User: The target is a nucleotidyltransferase domain protein from Rhodobacterales: MQLQADKAKEMKMVSKGAELRAQHADLDRLVVLCQSELSAVQVWLFGSRARGDHHANSDFDILAILPDDAPDAAEDPITVFLLRRRSGLHADLLVARLTDFEGARDTVNTISFIVHREGVRLDV

The starting nanobody, numbered sequentially along its chain, is: EVQLLESGGGLVQPGGSLRLSCAASGFPFELYIMSWVRQAPGKGPEWVSGILALGKSTFYADSVKGRFTISRDNSKNTLYLQMNSLRAEDTAVYYCARPSLVYLPGDPKYRGQGTLVTVSS

In silico complex, binder last:
Amino acid sequence: MQLQADKAKEMKMVSKGAELRAQHADLDRLVVLCQSELSAVQVWLFGSRARGDHHANSDFDILAILPDDAPDAAEDPITVFLLRRRSGLHADLLVARLTDFEGARDTVNTISFIVHREGVRLDV
Amino acid sequence: EVQLLESGGGLVQPGGSLRLSCAASGFPFELYIMSWVRQAPGKGPEWVSGILALGKSTFYADSVKGRFTISRDNSKNTLYLQMNSLRAEDTAVYYCARPSLVYLPGDPKYRGQGTLVTVSS
Repeated sequence: MQLQADKAKEMKMVSKGAELRAQHADLDRLVVLCQSELSAVQVWLFGSRARGDHHANSDFDILAILPDDAPDAAEDPITVFLLRRRSGLHADLLVARLTDFEGARDTVNTISFIVHREGVRLDV
Repeated sequence: EVQLLESGGGLVQPGGSLRLSCAASGFPFELYIMSWVRQAPGKGPEWVSGILALGKSTFYADSVKGRFTISRDNSKNTLYLQMNSLRAEDTAVYYCARPSLVYLPGDPKYRGQGTLVTVSS
């Protein structure tokens, strides 16, 4: 019975990302739109809300990771802006292709560097 | 048709201040991340600062953190860099840039012709 209790405890643990999506319906909508409309393979929160040093009115900083074969239209800032607006979330939404995101992992002063160290996954 | 026109450079003494401006046209400025990049004589480009489209999230290279402030006015299609406590090593041509990723070093696809900042000790 100890193994079953441990599994039940693990199943009750929610990620920080899942908690944030439960608390913010517009964030949840944005994550779903990134997955369905952009085929995002990862969605990350970064910035003050990921660090926990935000205030209640702080914007969300969101990075959606696209498959490398995503169409050029998915990177178009107008497409990204309209997607964010459809969610209702007050956010800066950014996109990057997976290879670019991983390639800049250790490059200081890039979004990829910041997200890999302080980001919160929203897609898991 | 994308145009980025930098201004506000000049000669200043160490410890002095300058404010750079960048007038943007030919694209919906308020939808784009913007950055400043500088290039000292004989060196490669160095990313200085970046700002997200809403203008609230800002980023700085360690070499300028605490001395420089990036800002934008989306109603005027203008990017700014306030530079305080200038040092001789800040001498460079400063470029307004529209990067693919915020603060990527190197040669961004869209940048202006630059404005020269000379800090003379």

Reply: All structures and binding effects discussed here are computed predictions, not experimental measurements.

User: What does Leu31Gln/Leu54Asn do to the nanobody?

Reply: It is predicted to be strongly deleterious. In the parent sequence, Leu31 in CDR1 rests against target Ile78 and Phe81, while Leu54 in CDR2 meets target Asp59, Ala91 and Asp92. The mutant cannot be placed reliably, plausibly because polar amides replace greasy side chains, though neither mutation is isolated.

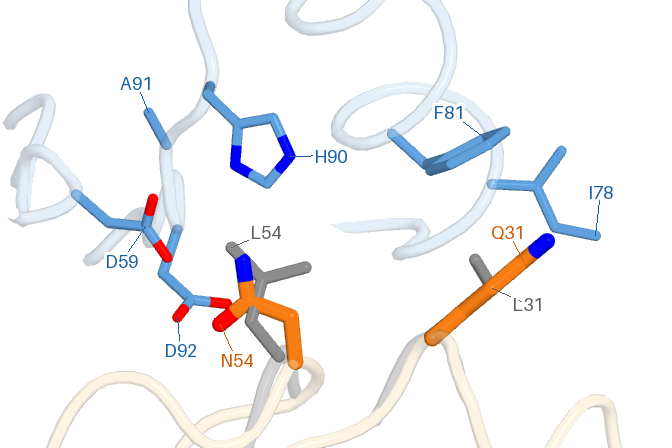
Leu31Gln/Leu54Asn is overlaid on the parent pose, with old side chains gray, new ones orange, and target residues including Ile78, Phe81 and Asp92 blue. Only one of the repeated predictions is pictured each time, with dashes for its possible hydrogen bonds; the text goes by what most predictions agree on, which may be fewer bonds.

User: How does Phe59Met/Val102Leu fare?

Reply: This design is predicted to bind better and becomes the parent sequence. Met59 in CDR2 keeps phenylalanine's contacts with target Ile111 and Ile114. In CDR3, Val102 only grazes target Thr110, whereas Leu102 also brushes Ala96 and Asn109. Binder Leu54 gains contact with target His90. Flexible methionine or longer leucine may fit more comfortably, but their contributions cannot be separated.

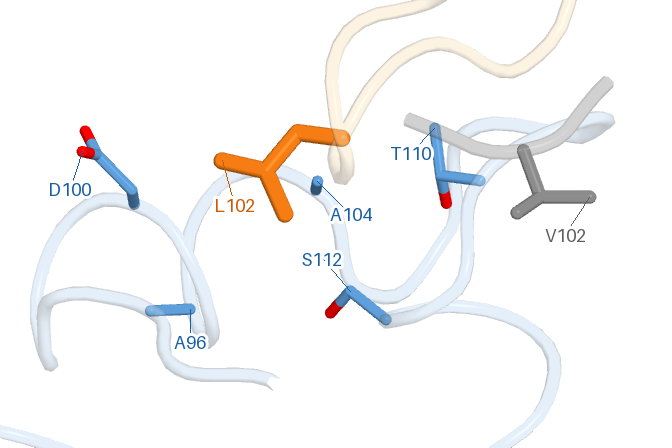
Val102Leu is shown in the new pose near target Ala96, Thr110 and Ser112.

User: What about Leu54Asn/Leu102Val?

Reply: It scores far below the parent sequence. No dependable binding arrangement remains, whereas Leu54 lies against target His90, Ala91 and Asp92, and Leu102 makes light contacts. Since valine at 102 is compatible with the starting complex, Asn54 is the likelier cause, perhaps being too polar to replace leucine's packing.

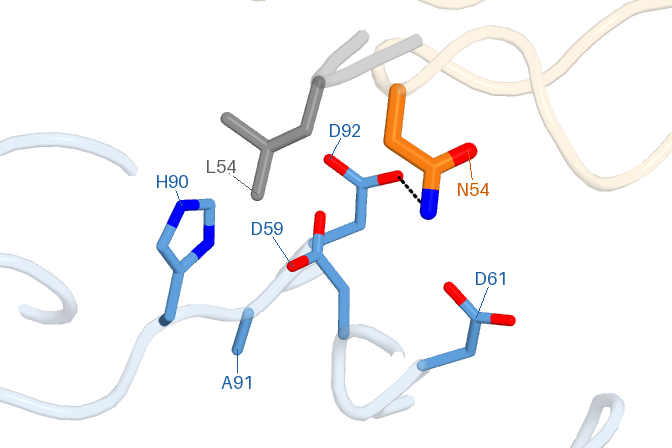
Leu54Asn is shown with target His90, Ala91 and Asp92.

User: And Leu54Phe?

Reply: Phenylalanine is predicted to bind worse. The backbone hydrogen bond to target Asp92 survives, but the ring lies against target Arg84 and His90, giving up leucine's packing with Ala91 and Asp92. Binder Gly55 gains a backbone hydrogen bond to target Asp92, and binder Leu101 reaches target Val95, apparently without making up for the altered fit.

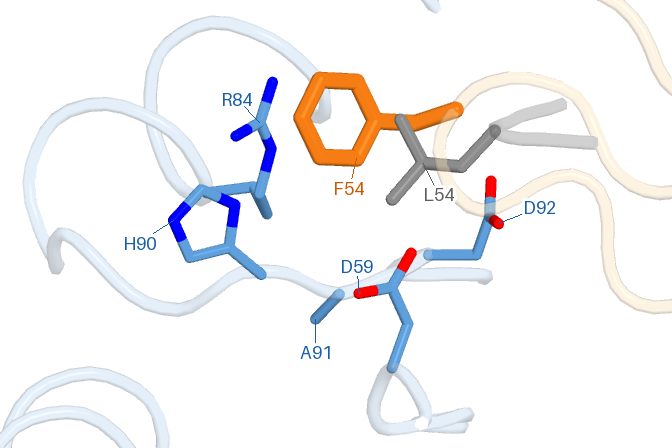
Leu54Phe appears beside target Arg84, His90 and Asp92.

User: What happens with Tyr32Arg/Leu101Tyr?

Reply: The pair is predicted to be very damaging. Arg32 in CDR1 still contacts target Pro77, as tyrosine does. In CDR3, Leu101 has no consistent partner, while Tyr101 skims target Glu75, Val95 and Asp100, and binder Tyr103 gains target Ala104. Aromatic rings stack well against proline, so losing the ring at 32 may be costly.

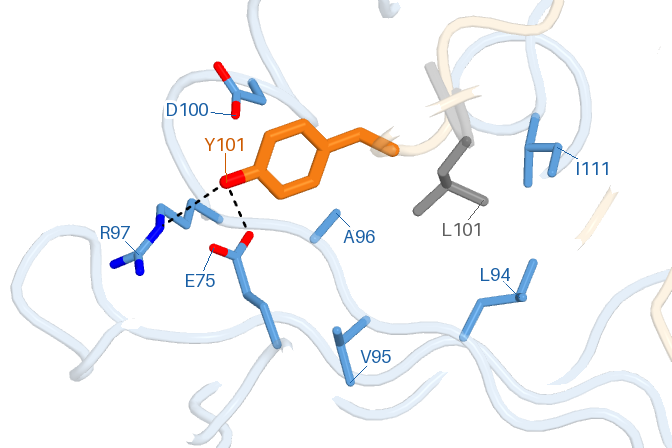
Leu101Tyr is drawn with target Glu75, Val95 and Asp100.

User: How does Leu52Tyr/Met59Val compare?

Reply: It is far inferior by the score, and its placement on the target is uncertain. In the parent's CDR2, Leu52 sits against target Phe46, Asp61 and Asp92, and Met59 against target Ile111 and Ile114. Tyrosine may crowd the first site, or valine may be too short for the second.

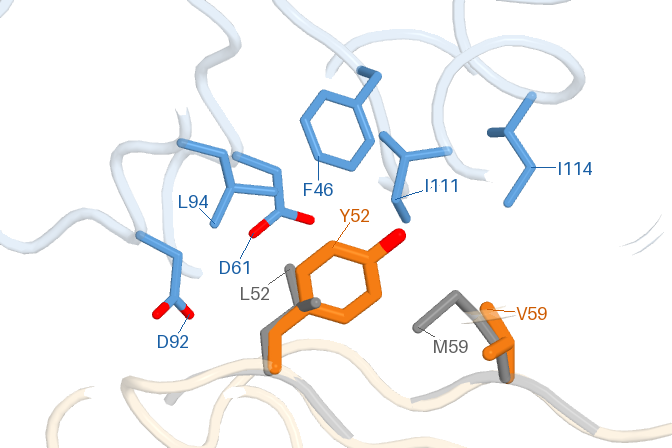
Leu52Tyr/Met59Val is overlaid on the parent pose near target Phe46, Asp61, Ile111 and Ile114.

User: What is the effect of Leu54Ile/Leu101Phe?

Reply: This design scores below the parent sequence. Ile54 retains leucine's contacts, Phe101 lightly touches target Ile111, and binder Gly55 adds a backbone hydrogen bond to target Asp92. Binder Met59, however, loses target Ile111. The cost could come from isoleucine's different branching or the added ring; the contacts do not settle it.

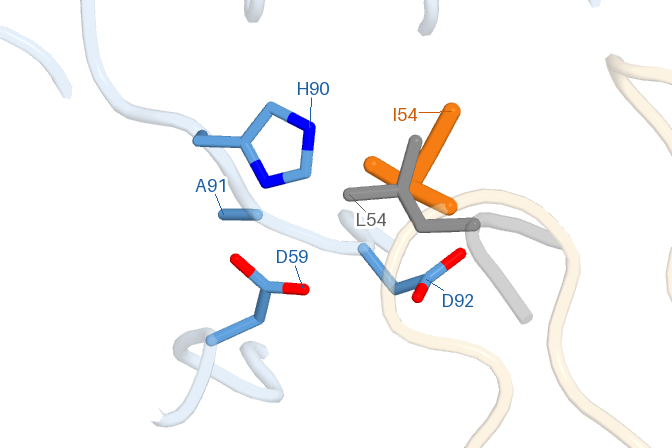
Leu54Ile is shown with target Asp59, His90, Ala91 and Asp92.

User: What about Tyr32Ile?

Reply: Predicted binding is much worse. Ile32 still touches target Pro77, but neighboring binder Ile33 loses target Leu94, even as binder Leu102 gains target Phe101 and Ser112. This single mutation suggests that hydrophobicity is not enough at 32: tyrosine's flat ring may both cover the proline and help position CDR1.

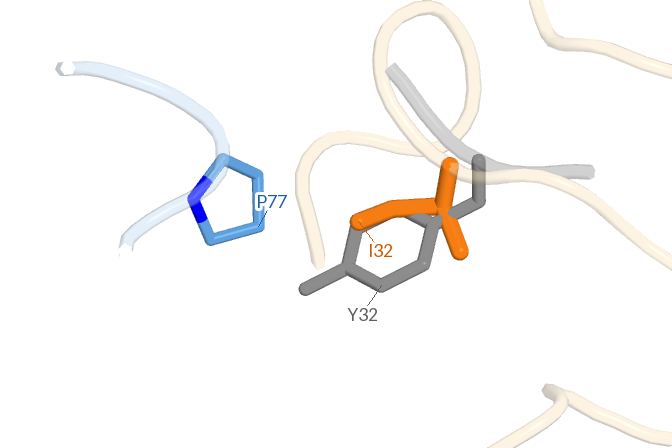
Tyr32Ile appears next to target Pro77.

User: And Leu101Tyr by itself?

Reply: It is predicted to be deleterious. Tyr101 gains contact with target Ala96 where leucine has no stable partner, so the contacts do not explain the decline. The drop is smaller than with Tyr32Arg/Leu101Tyr, which suggests that Arg32 adds harm of its own in that design.

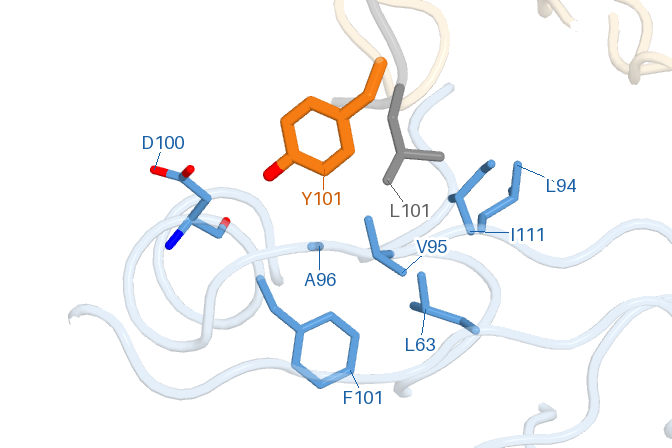
Leu101Tyr is drawn among target Leu94, Val95, Ala96 and Ile111.

User: How does Tyr32Trp/Leu101Trp do?

Reply: It scores far below the parent sequence. Trp32 stays against target Pro77, and Trp101 newly reaches target Leu63, Ala96 and Ile111. Additional contact need not mean a better fit: either bulky indole might strain its loop, although the contacts themselves reveal no cause.

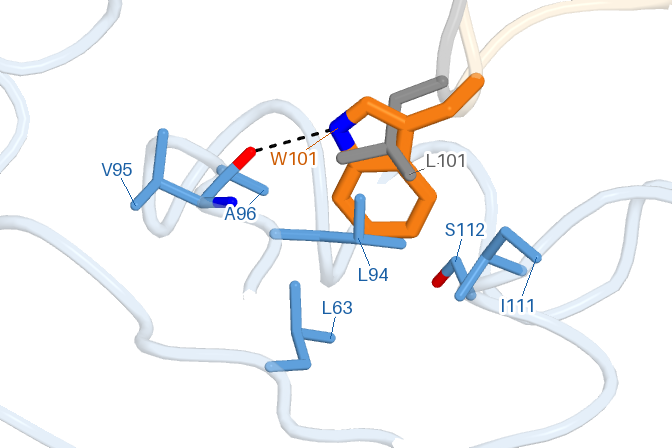
Leu101Trp is shown with target Leu63, Ala96 and Ile111.

User: What does Ile33Trp/Lys56Tyr do?

Reply: These mutations are predicted to be highly damaging, leaving no trustworthy model of the complex. In the parent sequence, Ile33 in CDR1 meets target Leu94, and Lys56 in CDR2 lies along target Asp59. Tryptophan may overfill the hydrophobic contact, while tyrosine removes a positive charge beside an acidic residue. Either could be responsible.

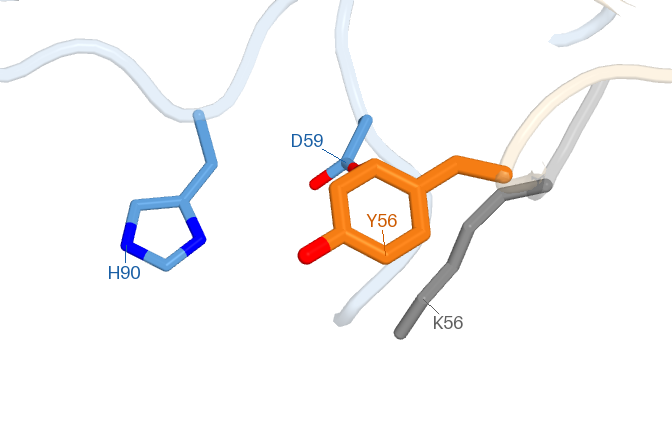
Lys56Tyr appears near target Asp59 and His90.

User: What is predicted for Ser57Arg?

Reply: The design is predicted to bind much worse. Ser57 in CDR2 hydrogen bonds to target Asp61, and with arginine the nanobody has no well-defined position. Although arginine could in principle pair with aspartate, this site probably has room only for a small hydrogen-bonding group.

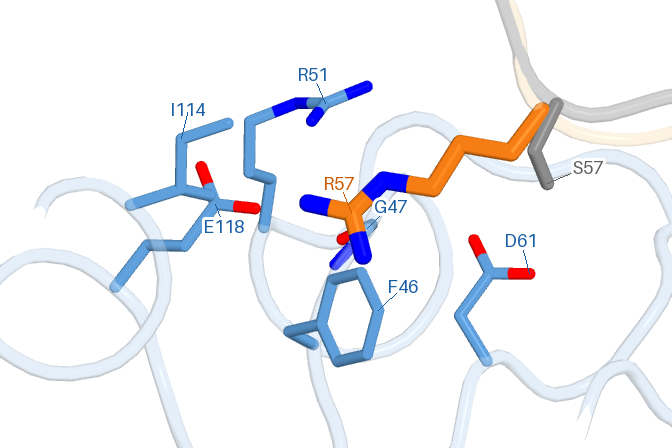
Ser57Arg is overlaid on the parent pose near target Phe46, Arg51, Asp61 and Glu118.

User: And Lys56Ser?

Reply: It is inferior by the score. Ser56 keeps the contact with target Asp59 and adds hydrogen bonds to target Asp61 and Asp92, but binder Leu54 loses target His90 and binder Met59 loses target Ile111. The new bonds may not repay that lost packing, or the removal of lysine's charge near an acidic surface.

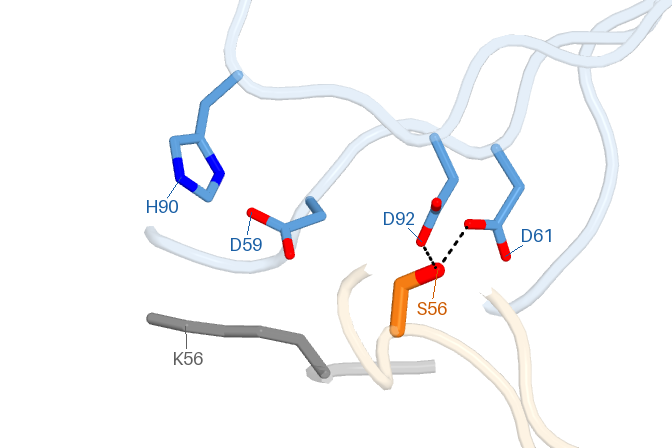
Lys56Ser is drawn with target Asp59, Asp61, His90 and Asp92.

User: How does Leu101Val/Leu102Ile compare?

Reply: The pair is predicted to be beneficial and is carried into the parent sequence. Val101 settles against target Leu94, where leucine has no steady contact. Ile102 replaces glancing contacts with packing against target Ala96, Phe101 and Ser112, although binder Met59 loses target Ile111. Both new residues are beta-branched, which may favor an extended CDR3 backbone that presents them to this largely hydrophobic patch.

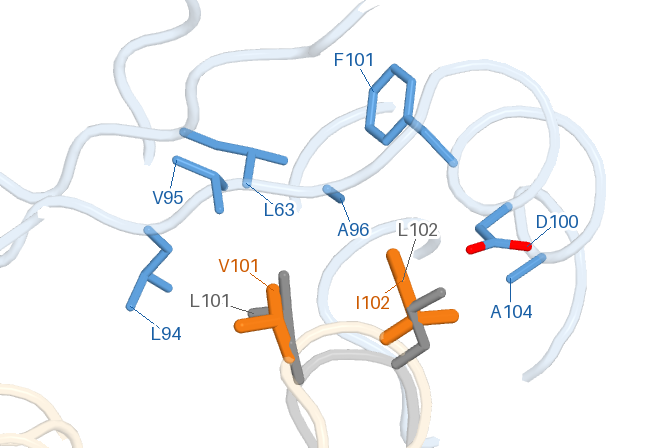
Leu101Val/Leu102Ile is shown with target Leu94, Ala96 and Phe101.

User: What happens with Pro105Ile?

Reply: It scores above the parent sequence and takes its place. Pro105 in CDR3 only brushes target Asn109, and Ile105 has no lasting target contact. Elsewhere, binder Met59 regains target Ile111 and binder Tyr103 gains target Ala104. The benefit therefore looks indirect, perhaps because removing proline's backbone constraint lets the loop seat better.

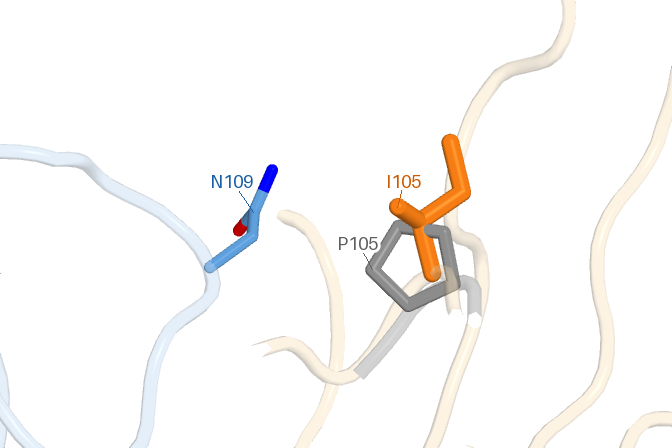
Pro105Ile appears beside target Asn109.

User: What about Met59Leu/Ile102Trp?

Reply: This design is predicted to be strongly deleterious. Leu59 keeps target Ile114 but loses Ile111. Trp102 meets target Leu63, Leu94 and Ile111, giving up isoleucine's packing with Ala96, Phe101 and Ser112 and its backbone hydrogen bond to target Ile111. Binder Leu52, Val101 and Leu104 also lose target Asp61, Leu94 and Asn109, respectively. The indole may displace its neighbors, though Leu59 could contribute.

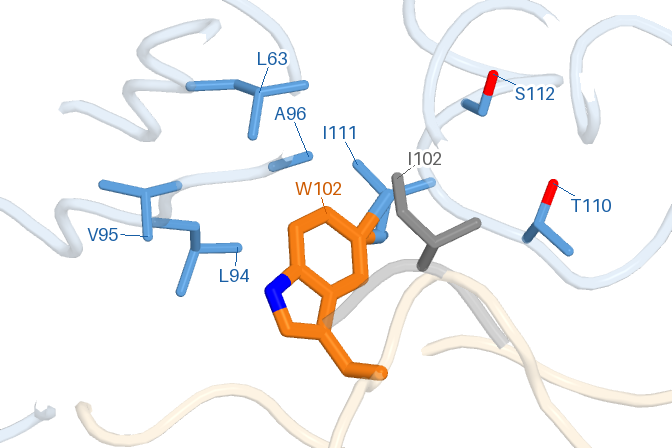
Ile102Trp is drawn among target Leu63, Leu94 and Ile111.

User: How does Ile102Tyr fare?

Reply: Tyrosine is predicted to bind worse. It hydrogen bonds to target Glu75 and the Arg97 backbone and lies against target Ala96 and Asp100, but loses isoleucine's packing with Phe101 and Ser112 and the backbone bond to Ile111. Binder Val101 gains target Ile111, while binder Tyr103 loses target Ala104. The new polar bonds, which compete with water, seem a poor trade for isoleucine's compact fit.

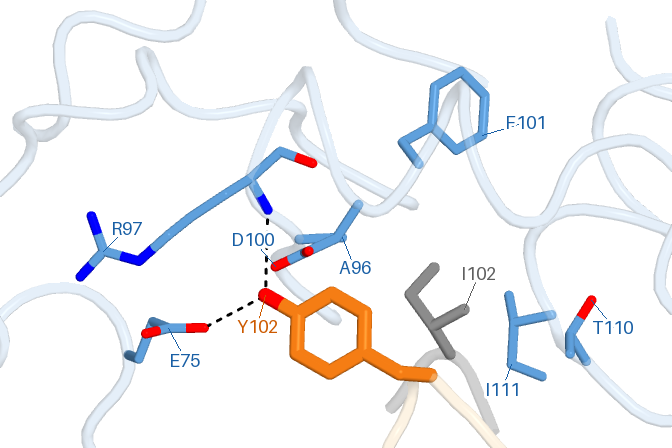
Ile102Tyr is shown with target Glu75, Ala96, Arg97 and Asp100.

User: What does Leu31Gln/Tyr32Gly do?

Reply: It is far inferior by the score, with no reliably modelled complex. In the parent sequence, Leu31 covers target Pro77, Ile78 and Phe81, and Tyr32 also meets Pro77. A polar glutamine and a glycine with no side chain would plausibly strip away CDR1's hydrophobic hold on this helix, and glycine may loosen the loop too.

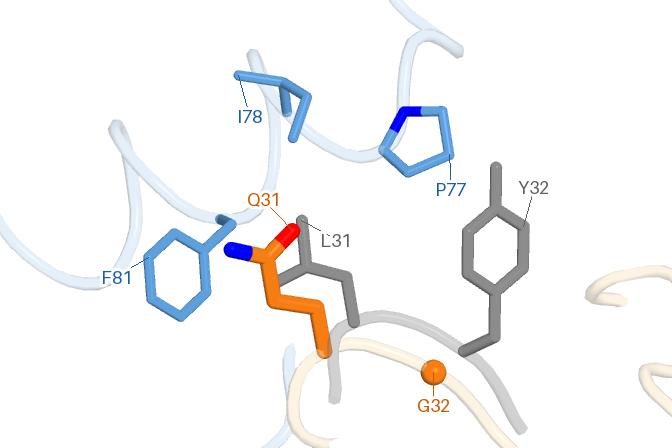
Leu31Gln/Tyr32Gly is overlaid on the parent pose near target Pro77, Ile78 and Phe81.

User: Which design ranks highest overall?

Reply: The one carrying Phe59Met/Leu101Val/Val102Ile/Pro105Ile relative to the start. It scores far above the starting nanobody, and its interface is predicted with confidence. Its sequence is: EVQLLESGGGLVQPGGSLRLSCAASGFPFELYIMSWVRQAPGKGPEWVSGILALGKSTMYADSVKGRFTISRDNSKNTLYLQMNSLRAEDTAVYYCARPSVIYLIGDPKYRGQGTLVTVSS

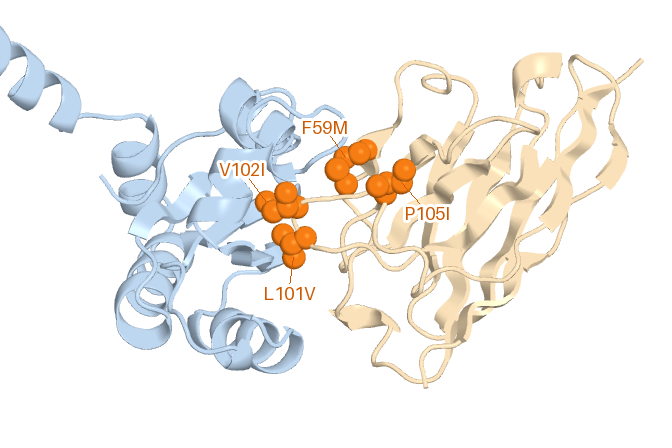
The final complex shows the target in pale blue and the binder in pale orange, with side chains that differ from the start as orange spheres.

User: What does this target want from a binder?

Reply: The predictions favor hydrophobic side chains of matched size, supported by well-placed hydrogen bonds. In CDR1, that means Leu31 and Tyr32 on the target helix bearing Pro77, Ile78 and Phe81, with Ile33 on target Leu94. In CDR2, they favor leucines at 52 and 54, backbone bonds from Ala53 and Leu54 to target Asp92, lysine at 56, and a small Ser57 bonding to target Asp61. Binder Met59 spans target Ile111 and Ile114, while framework Trp47 meets target Asn109.

In CDR3, the favored combination is beta-branched Val101 and Ile102 against target Leu94, Ala96 and Phe101. Binder Tyr103 and Leu104 cover the area around target Thr110, and isoleucine is preferred to proline at binder position 105.

The predictions disfavor replacing binder Tyr32 or introducing arginine at 57 or aromatic rings at 54, 101 or 102. Polar amides at 31 and 54 and large rings at 33 and 52 also look unfavorable, though that evidence comes from paired mutations. Extra contacts or hydrogen bonds are generally not favored when they cost existing packing.